# Binder side chains at the surface of a phage connector protein

The target is the phage gp6-like head-tail connector protein.

Target sequence: MEETKQFHPLLAVFKERMKIFHDAEDGNLSRMLTSSEKAILDLTGAFDLSDSRTEELVLERARYLYNDQVEFFFTNFQGELLELSLQNHPIGGKEC

Starting binder sequence: SLEELEKSLKYNEEHVASLEKKVEEIEKKERPSKEEKAEKEMYKIIISALKIIIKILKKEIKEAKKNN

Predicted structure:
């Protein structure tokens, strides 16, 4: 059967946060997480979700997107997004 | 190190270019949504901060080349 359907790695965590216990929306939720990951990585310049702060922002953006309120995400998390953007590409180019 | 500075400059320049493209796409719209307006403002804030960092990095690279 099909073994290659790949959902976003954060799908299980996201469903647990949103208290979604069925699989009917998995494709849509996965697309929201994928869209949110791309948006956060583009904004902050991060390369992946290994930093838990970046991961949390992806989950939060997806939650706002699910509720059709994503514009409030940007205003509510402006400081966090800016801080990560500067930290990911600091003067000197070293970690942290 | 000069190599690390040049790597950082490249990443920041690519990051700015990506964000500027997103701003341009929104500014082409006659009636952007509330979401798009908020996104554009966030992009502009980050772009402004990154341009300052790029300026500093370019100065540091120039000084590092003088010392080598």
């Amino acid at each position: 059967m099909e073994e290659t359907k790949q959902f976003h790695p954060l799908l299980a965590v996201f469903k647990e946060r949103m208290k979604i216990f069925h699989d009917a929306e998995d494709g849509n939720l996965s697309r929201m997480l994928t869209s949110s990951e791309k948006a956060i990585l583009d904004l902050t310049g991060a390369f992946d979700l290994s930093d838990s702060r970046t991961e949390e922002l992806v989950l939060e953006r997806a939650r706002y997107l699910y509720n059709d309120q994503v514009e409030f995400f940007f205003t509510n998390f402006q400081g966090e997004l800016l801080e990560l953007s500067l930290q990911n590409h600091p003067i000197g180019g070293k970690e942290c | 190190s000069l190599e690390e500075l040049e790597k950082s400059l490249k990443y920041n320049e690519e990051h700015v270019a990506s964000l500027e493209k997103k701003v341009e796409e929104i500014e082409k719209k006659e009636r952007p949504s509330k979401e798009e307006k908020a996104e554009k403002e966030m992009y502009k804030i980050i772009i402004s901060a990154l341009k300052i960092i790029i300026k500093i990095l370019k100065k540091e690279i120039k000084e590092a080349k003088k010392n080598n």

Every judgment about binding here is computed from predicted structures, and nothing has been measured.

## The central stretch of the two binder helices

The first mutant combines Glu35→Tyr and Ile46→Trp. Of the two, this mutant and the starting design, the better predicted binder is the starting design, which remains the reference, meaning the best design so far. There, on binder helix 2, Glu35 rests against target Val70, and Ile46 against target Leu43 and Ser85. The mutant cannot be placed reliably on the target. Large rings may not fit these sites, but neither substitution can be blamed alone.

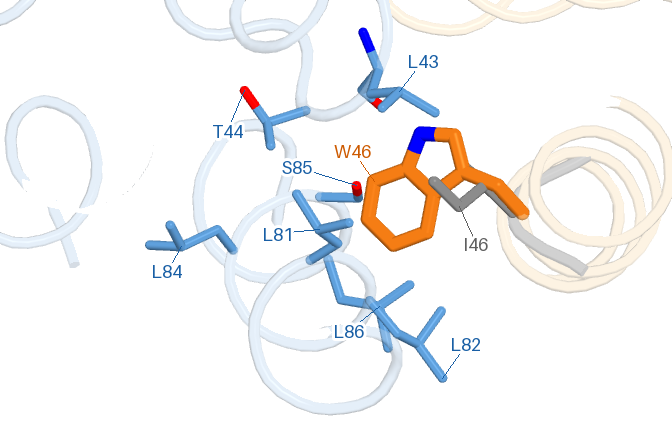
Ile46→Trp, with the mutant laid onto the earlier pose, showing the old side chain in gray, the new in orange and target residues including Leu43 and Ser85 in blue. The close-ups each come from a single predicted structure, whose polar contacts are dashed; some don't hold up in repeat predictions, and the text doesn't count them.

The interaction made by the Leu5→Lys, His15→Lys mutant is predicted to lose strength against the reference. On helix 1, Leu5 only grazes target Gly92, whereas His15 hydrogen-bonds to the backbone of target Asp42 and Leu43 and lies against Thr44 and Gly45. A flexible, charged lysine may be a poor substitute for that ring, though with two changes and no dependable model of the complex, this is conjecture.

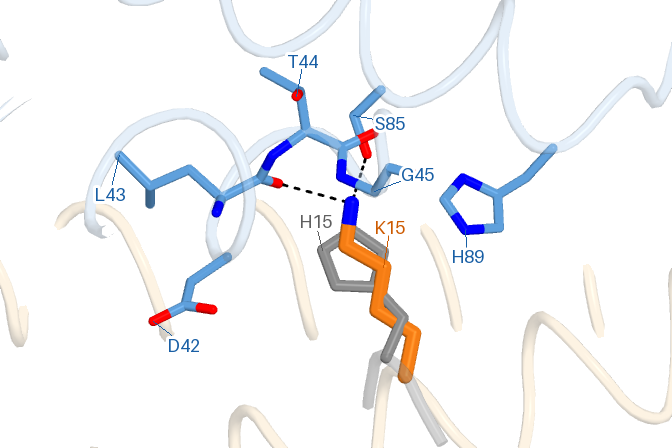
His15→Lys beside target Asp42, Leu43, Thr44 and Gly45.

Let's talk about Ser8→Asn with Ile46→Val. The pair helps predicted binding, and this mutant becomes the reference. Val46, one carbon smaller than isoleucine, still meets target Leu43 and Ser85. On helix 1, Ser8's hydrogen bond to the target's Pro90 backbone gives way to faint contact with Pro90 and Gly93. Binder Tyr11 and Leu57 also lose their packing against target Phe47 and Ile91, respectively. These contacts do not explain the gain.

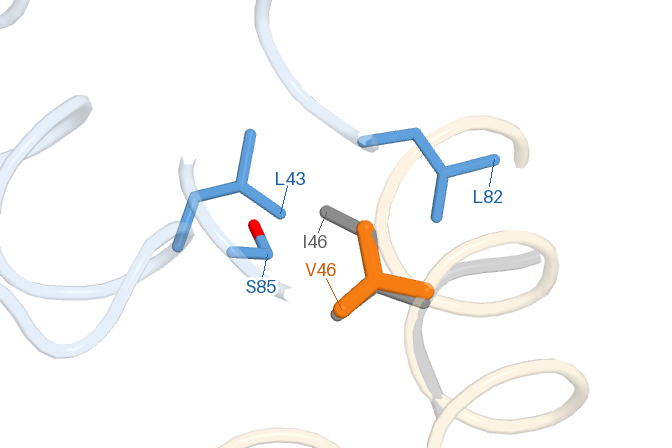
Ile46→Val with target Leu43, Leu82 and Ser85.

## The target's helical face and its neighboring loops

The Glu35→Lys mutant shows essentially unchanged predicted binding, so the reference stays. In the reference, binder Glu35 forms a salt bridge with target Arg61 and touches Val70. Lysine keeps the Val70 contact but puts a positive charge near the arginine. Tolerance of this reversal suggests that the salt bridge is dispensable when a long side chain remains.

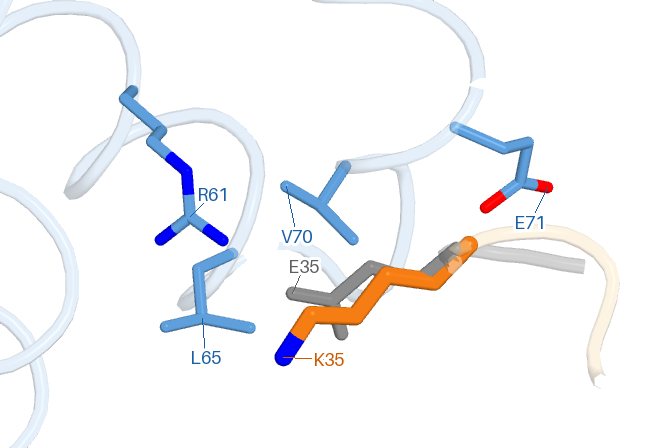
Glu35→Lys near target Arg61, Val70 and Glu71.

Next comes Ile45→Val, on helix 2: modelled binding holds, and the substitution is not kept. Isoleucine leans on target Gln78, while valine leans on Leu82, and binder Tyr11 and Leu57 regain their contacts with target Phe47 and Ile91. Either branched, nonpolar side chain seems adequate here.

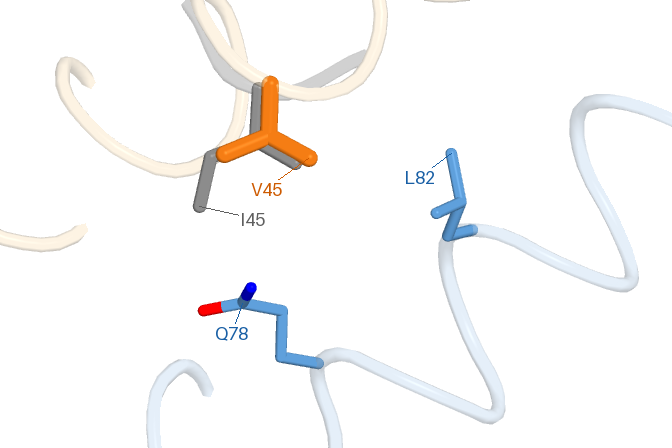
Ile45→Val alongside target Gln78 and Leu82.

Binding with His15→Phe is expected to hold, leaving the reference in place. Histidine's hydrogen bonds to target His89 and the Asp42 and Leu43 backbone disappear, as does binder Tyr11's bond to the target's Gly45 backbone. Phenylalanine instead lies along target Asp42 through Gly45 and against His89. Broad packing by a ring may compensate for the missing polar contacts.

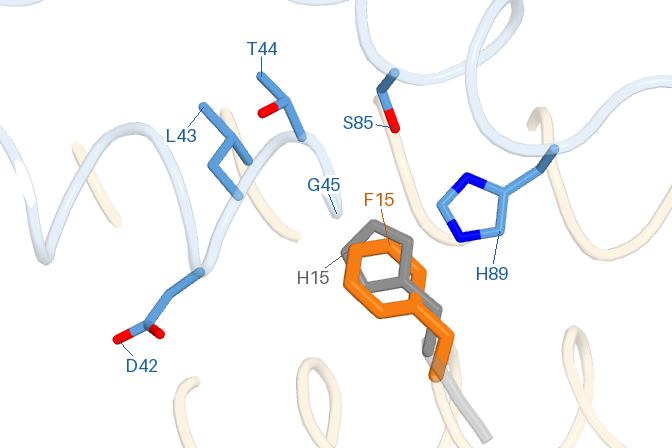
His15→Phe with target Asp42 through Gly45, Ser85 and His89.

Between the reference and the Asn12→Ser mutant, the better predicted binder is the mutant, which becomes the new reference. On helix 1, Asn12 presses against target His89, which the shorter serine hardly reaches. Binder Tyr11 gains contact with target Phe47, and binder Leu57 with target Ile91. A smaller residue may let its neighbors settle, although the same two contacts appear with Ile45→Val without benefit.

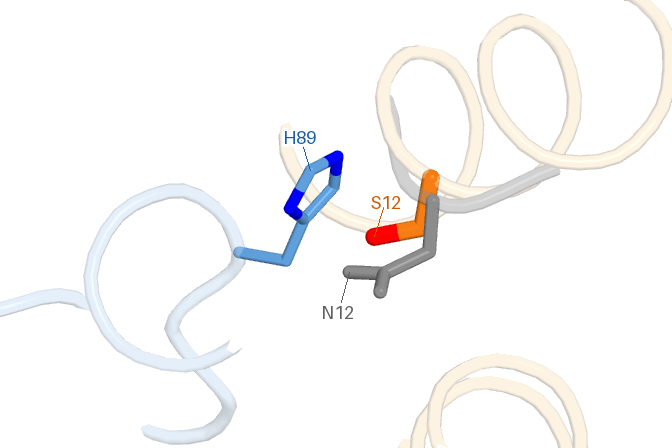
Asn12→Ser next to target His89.

The interaction made by the Glu39→Ala mutant gains computed strength over the reference, and alanine is carried forward. This helix 2 glutamate pairs with target Arg61 in the starting design, but by now only rests on Phe74, as alanine also does. Binder Tyr11 and Glu35 add packing against target Gly45 and Glu71, respectively, while binder Ala38 leaves target Phe74. Removing an unpaired charge beside an aromatic ring plausibly lowers the cost of shedding water there.

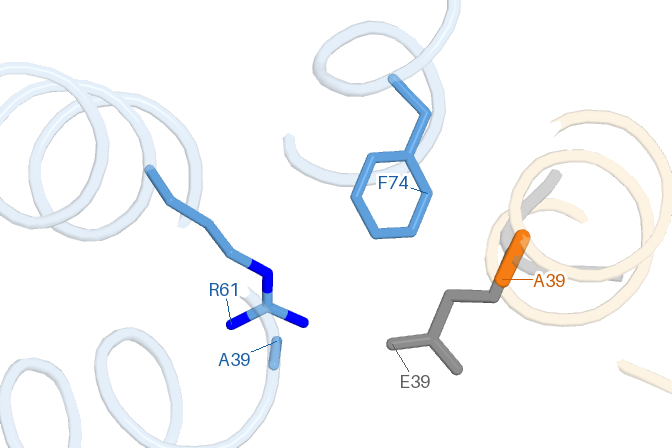
Binder Glu39→Ala with the target's Ala39, Arg61 and Phe74.

## Around target His89 and along the rim

Consider Ser1→Lys together with Leu50→Tyr. The pair badly hurts predicted binding and is dropped. At the binder's tip, Ser1 just brushes target Gly93, and lysine finds no lasting partner. On helix 2, Leu50 sits against target His89; tyrosine keeps that contact, adds Leu86 and hydrogen-bonds to the Ser85 backbone. Binder Ser12 and Ile53 also gain contacts with target His89. However, binder Asn8 and Tyr11 lose the hydrogen bonds they now make in the reference to the backbone of target Pro90 and Gly45. The bulky ring may disturb how helix 1 sits, though its effect is not isolated.

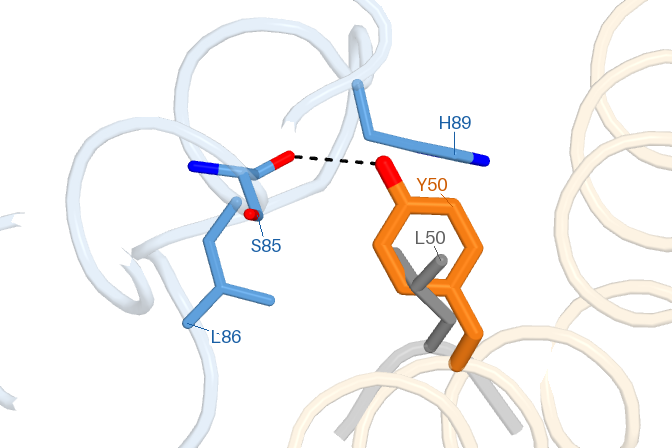
Leu50→Tyr beside target Ser85, Leu86 and His89.

The Glu4→Gln mutant shows about the same modelled binding and is not retained. Early in helix 1, Glu4 scarcely reaches target Gly93, and glutamine makes no consistent contact. Charge at this peripheral position appears to matter little.

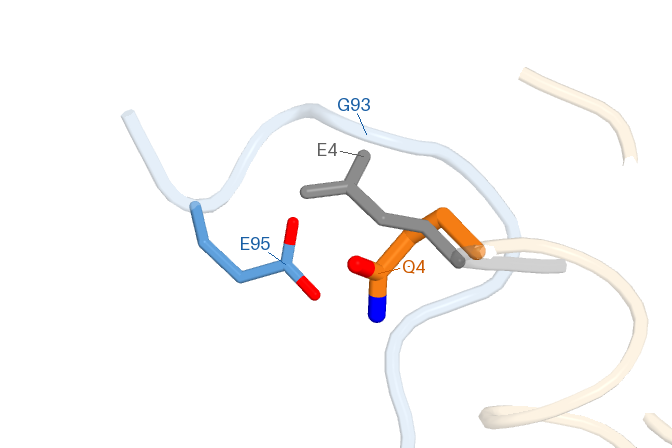
Glu4→Gln with target Gly93 and Glu95.

For Tyr11→Phe with Ala39→Leu, the consequence is that predicted binding worsens, and the reference stands. Phe11, on helix 1, preserves the packing against target Gly45, Phe47 and His89, but lacks tyrosine's hydroxyl and loses the hydrogen bond to the Gly45 backbone. Binder Leu39 touches target Phe74, just as alanine does. The lost bond is a plausible cause, but extra bulk at position 39 could contribute.

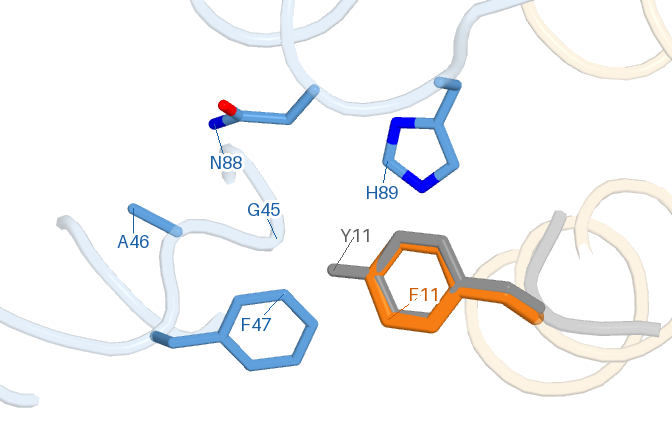
Tyr11→Phe among target Gly45, Phe47 and His89.

Binding with Glu35→Thr is predicted to worsen, so glutamate stays. Threonine retains contact with target Val70 but gives up Glu71 and the Arg61 salt bridge. Binder Ala38 picks up target Glu71 and Phe74, while binder Tyr11 stops packing against target Gly45. Since lysine is tolerated here, lost reach is a likelier explanation than lost negative charge.

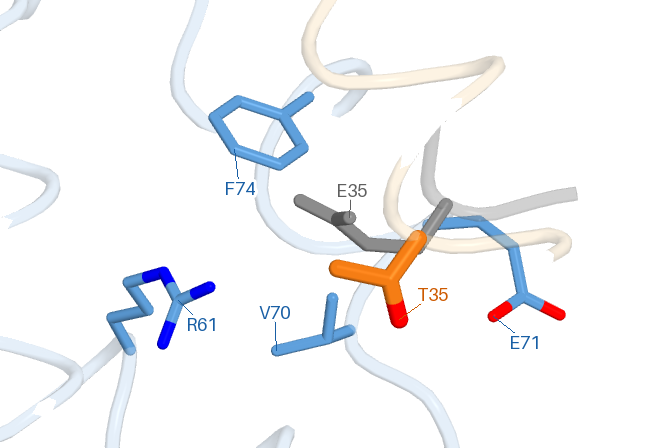
Glu35→Thr near target Arg61, Val70, Glu71 and Phe74.

Of the reference and the Ser1→Asn mutant, neither is the better predicted binder, and serine stays. Its glancing contact with target Gly93 disappears with asparagine, suggesting that this end of the binder contributes little.

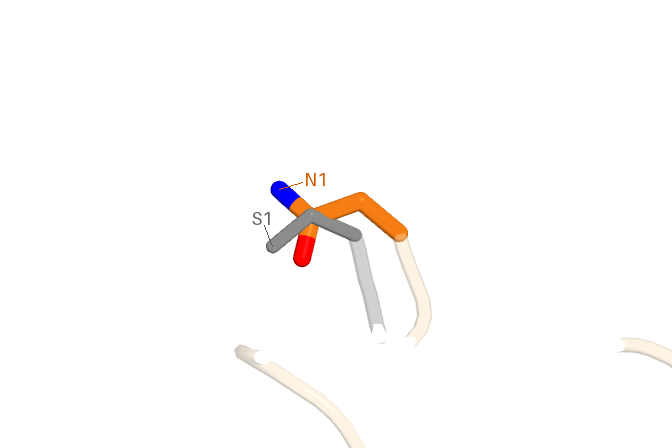
Ser1→Asn, with no target residue close enough to draw.

## Helix 2, from target Ile91 to Arg61

The interaction made by the Ile53→Val, Leu57→Ile mutant gains predicted strength, making it the reference. Both original helix 2 residues lie against target Ile91. Ile57 maintains that contact, while the smaller Val53 only skims target Leu86, His89 and Ile91. The nonpolar surfaces may fit together better, but the contacts do not show why, or which substitution is responsible.

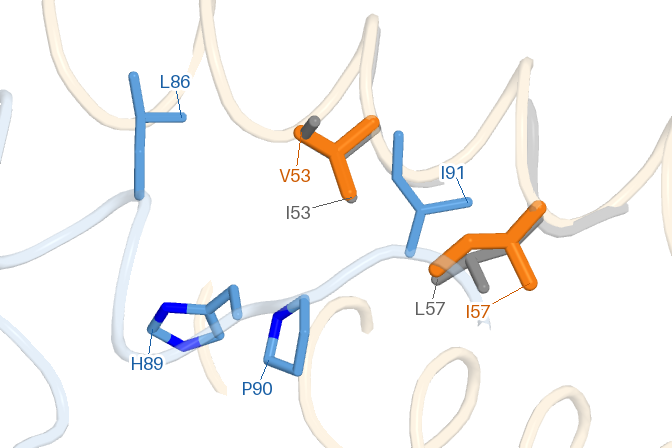
Ile53→Val and Leu57→Ile with target Leu86, His89, Pro90 and Ile91.

Now take Ile45→Tyr with Leu50→Val. The combination hurts computed binding and is set aside. Binder Ile45 touches target Gln78 and Leu82, whereas tyrosine meets only Gln78. Val50, like leucine, contacts target His89. Binder Ser12 gains a hydrogen bond to that histidine, and binder His15 gains packing against target Thr44 and Gly45. Losing the hydrophobic Leu82 contact or shortening residue 50 may outweigh those additions.

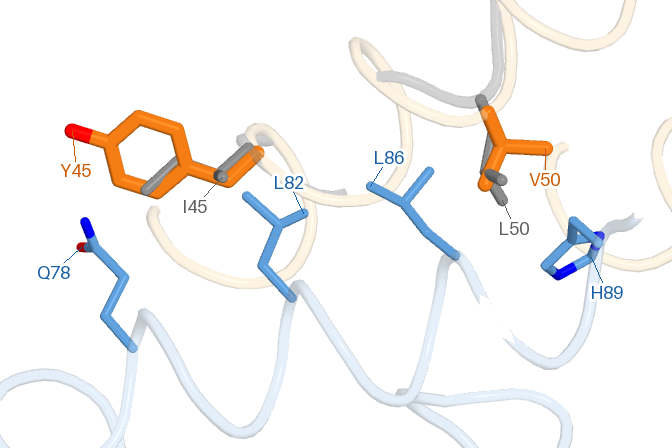
Ile45→Tyr and Leu50→Val with target Gln78, Leu82, Leu86 and His89.

The Glu14→Asp, Ile57→Leu mutant shows practically unchanged predicted binding, and neither substitution is kept. Neither acid at position 14, on helix 1, engages the target consistently, and both isomers at 57 rest on target Ile91. Restoring leucine at little cost hints that Val53 matters more to the earlier gain, although the accompanying substitution prevents a clean comparison.

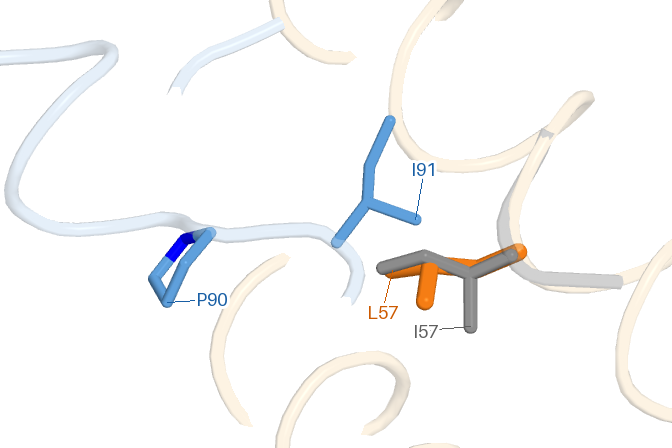
Ile57→Leu beside target Pro90 and Ile91.

With Glu35→Ser, the result is that modelled binding worsens, and the reference is retained. Serine touches target Glu71 but loses Val70 and the Arg61 salt bridge, while binder Ala38 again picks up target Glu71 and Phe74. Serine and threonine keep different contacts yet both fall short, which supports the inference that this position needs length.

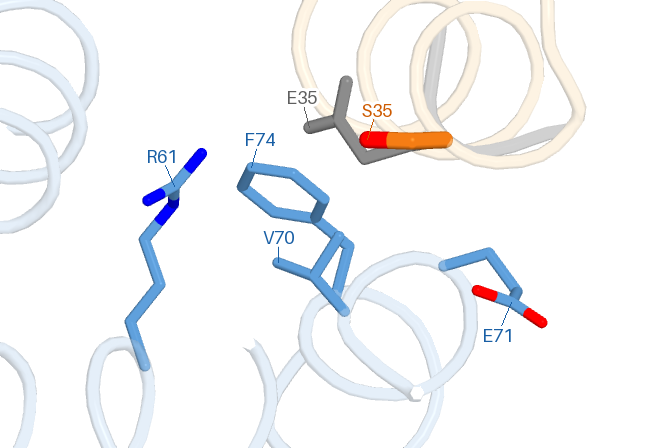
Glu35→Ser near target Arg61, Val70, Glu71 and Phe74.

## The interface as a whole

The best design overall carries Ser8→Asn, Asn12→Ser, Glu39→Ala, Ile46→Val, Ile53→Val and Leu57→Ile. It is predicted to bind far better than the starting design, with a confidently modelled interface.

Final binder sequence: SLEELEKNLKYSEEHVASLEKKVEEIEKKERPSKEEKAAKEMYKIVISALKIVIKIIKKEIKEAKKNN

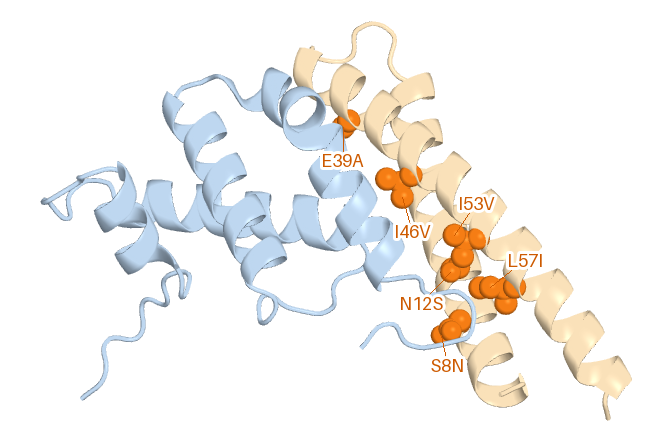
The whole final complex, with the target pale blue, the binder pale orange and side chains that differ from the start as orange spheres.

On binder helix 1, the predictions favor rings at 11 and 15, alongside hydrogen bonds to the target's backbone. Tyr11 bonds to target Gly45, Asn8 to target Pro90 and Ile91, and His15 to target Asp42 and Leu43, although phenylalanine serves about as well at 15. Serine is preferred to asparagine at 12. Binder Lys22, never varied, forms a salt bridge with target Asp42.

On helix 2, they favor nonpolar side chains of modest size: Ala39 against target Phe74, isoleucine or valine at 45 near target Leu82, Val46 against target Leu43 and Ser85, and Leu50 against target His89. Binder Val53, Ile56 and isoleucine or leucine at 57 sit around target Ile91. Binder Met42, also unvaried, spans the target's hydrophobic patch of Leu43, Phe74, Leu81 and Leu82. Position 35 does best with a long, flexible side chain of either charge.

The predictions argue against short residues at 35. On the weaker evidence of paired substitutions, they also discourage lysine at 15, large aromatics at 35, 45, 46 or 50, and removing the Tyr11 hydroxyl while enlarging Ala39.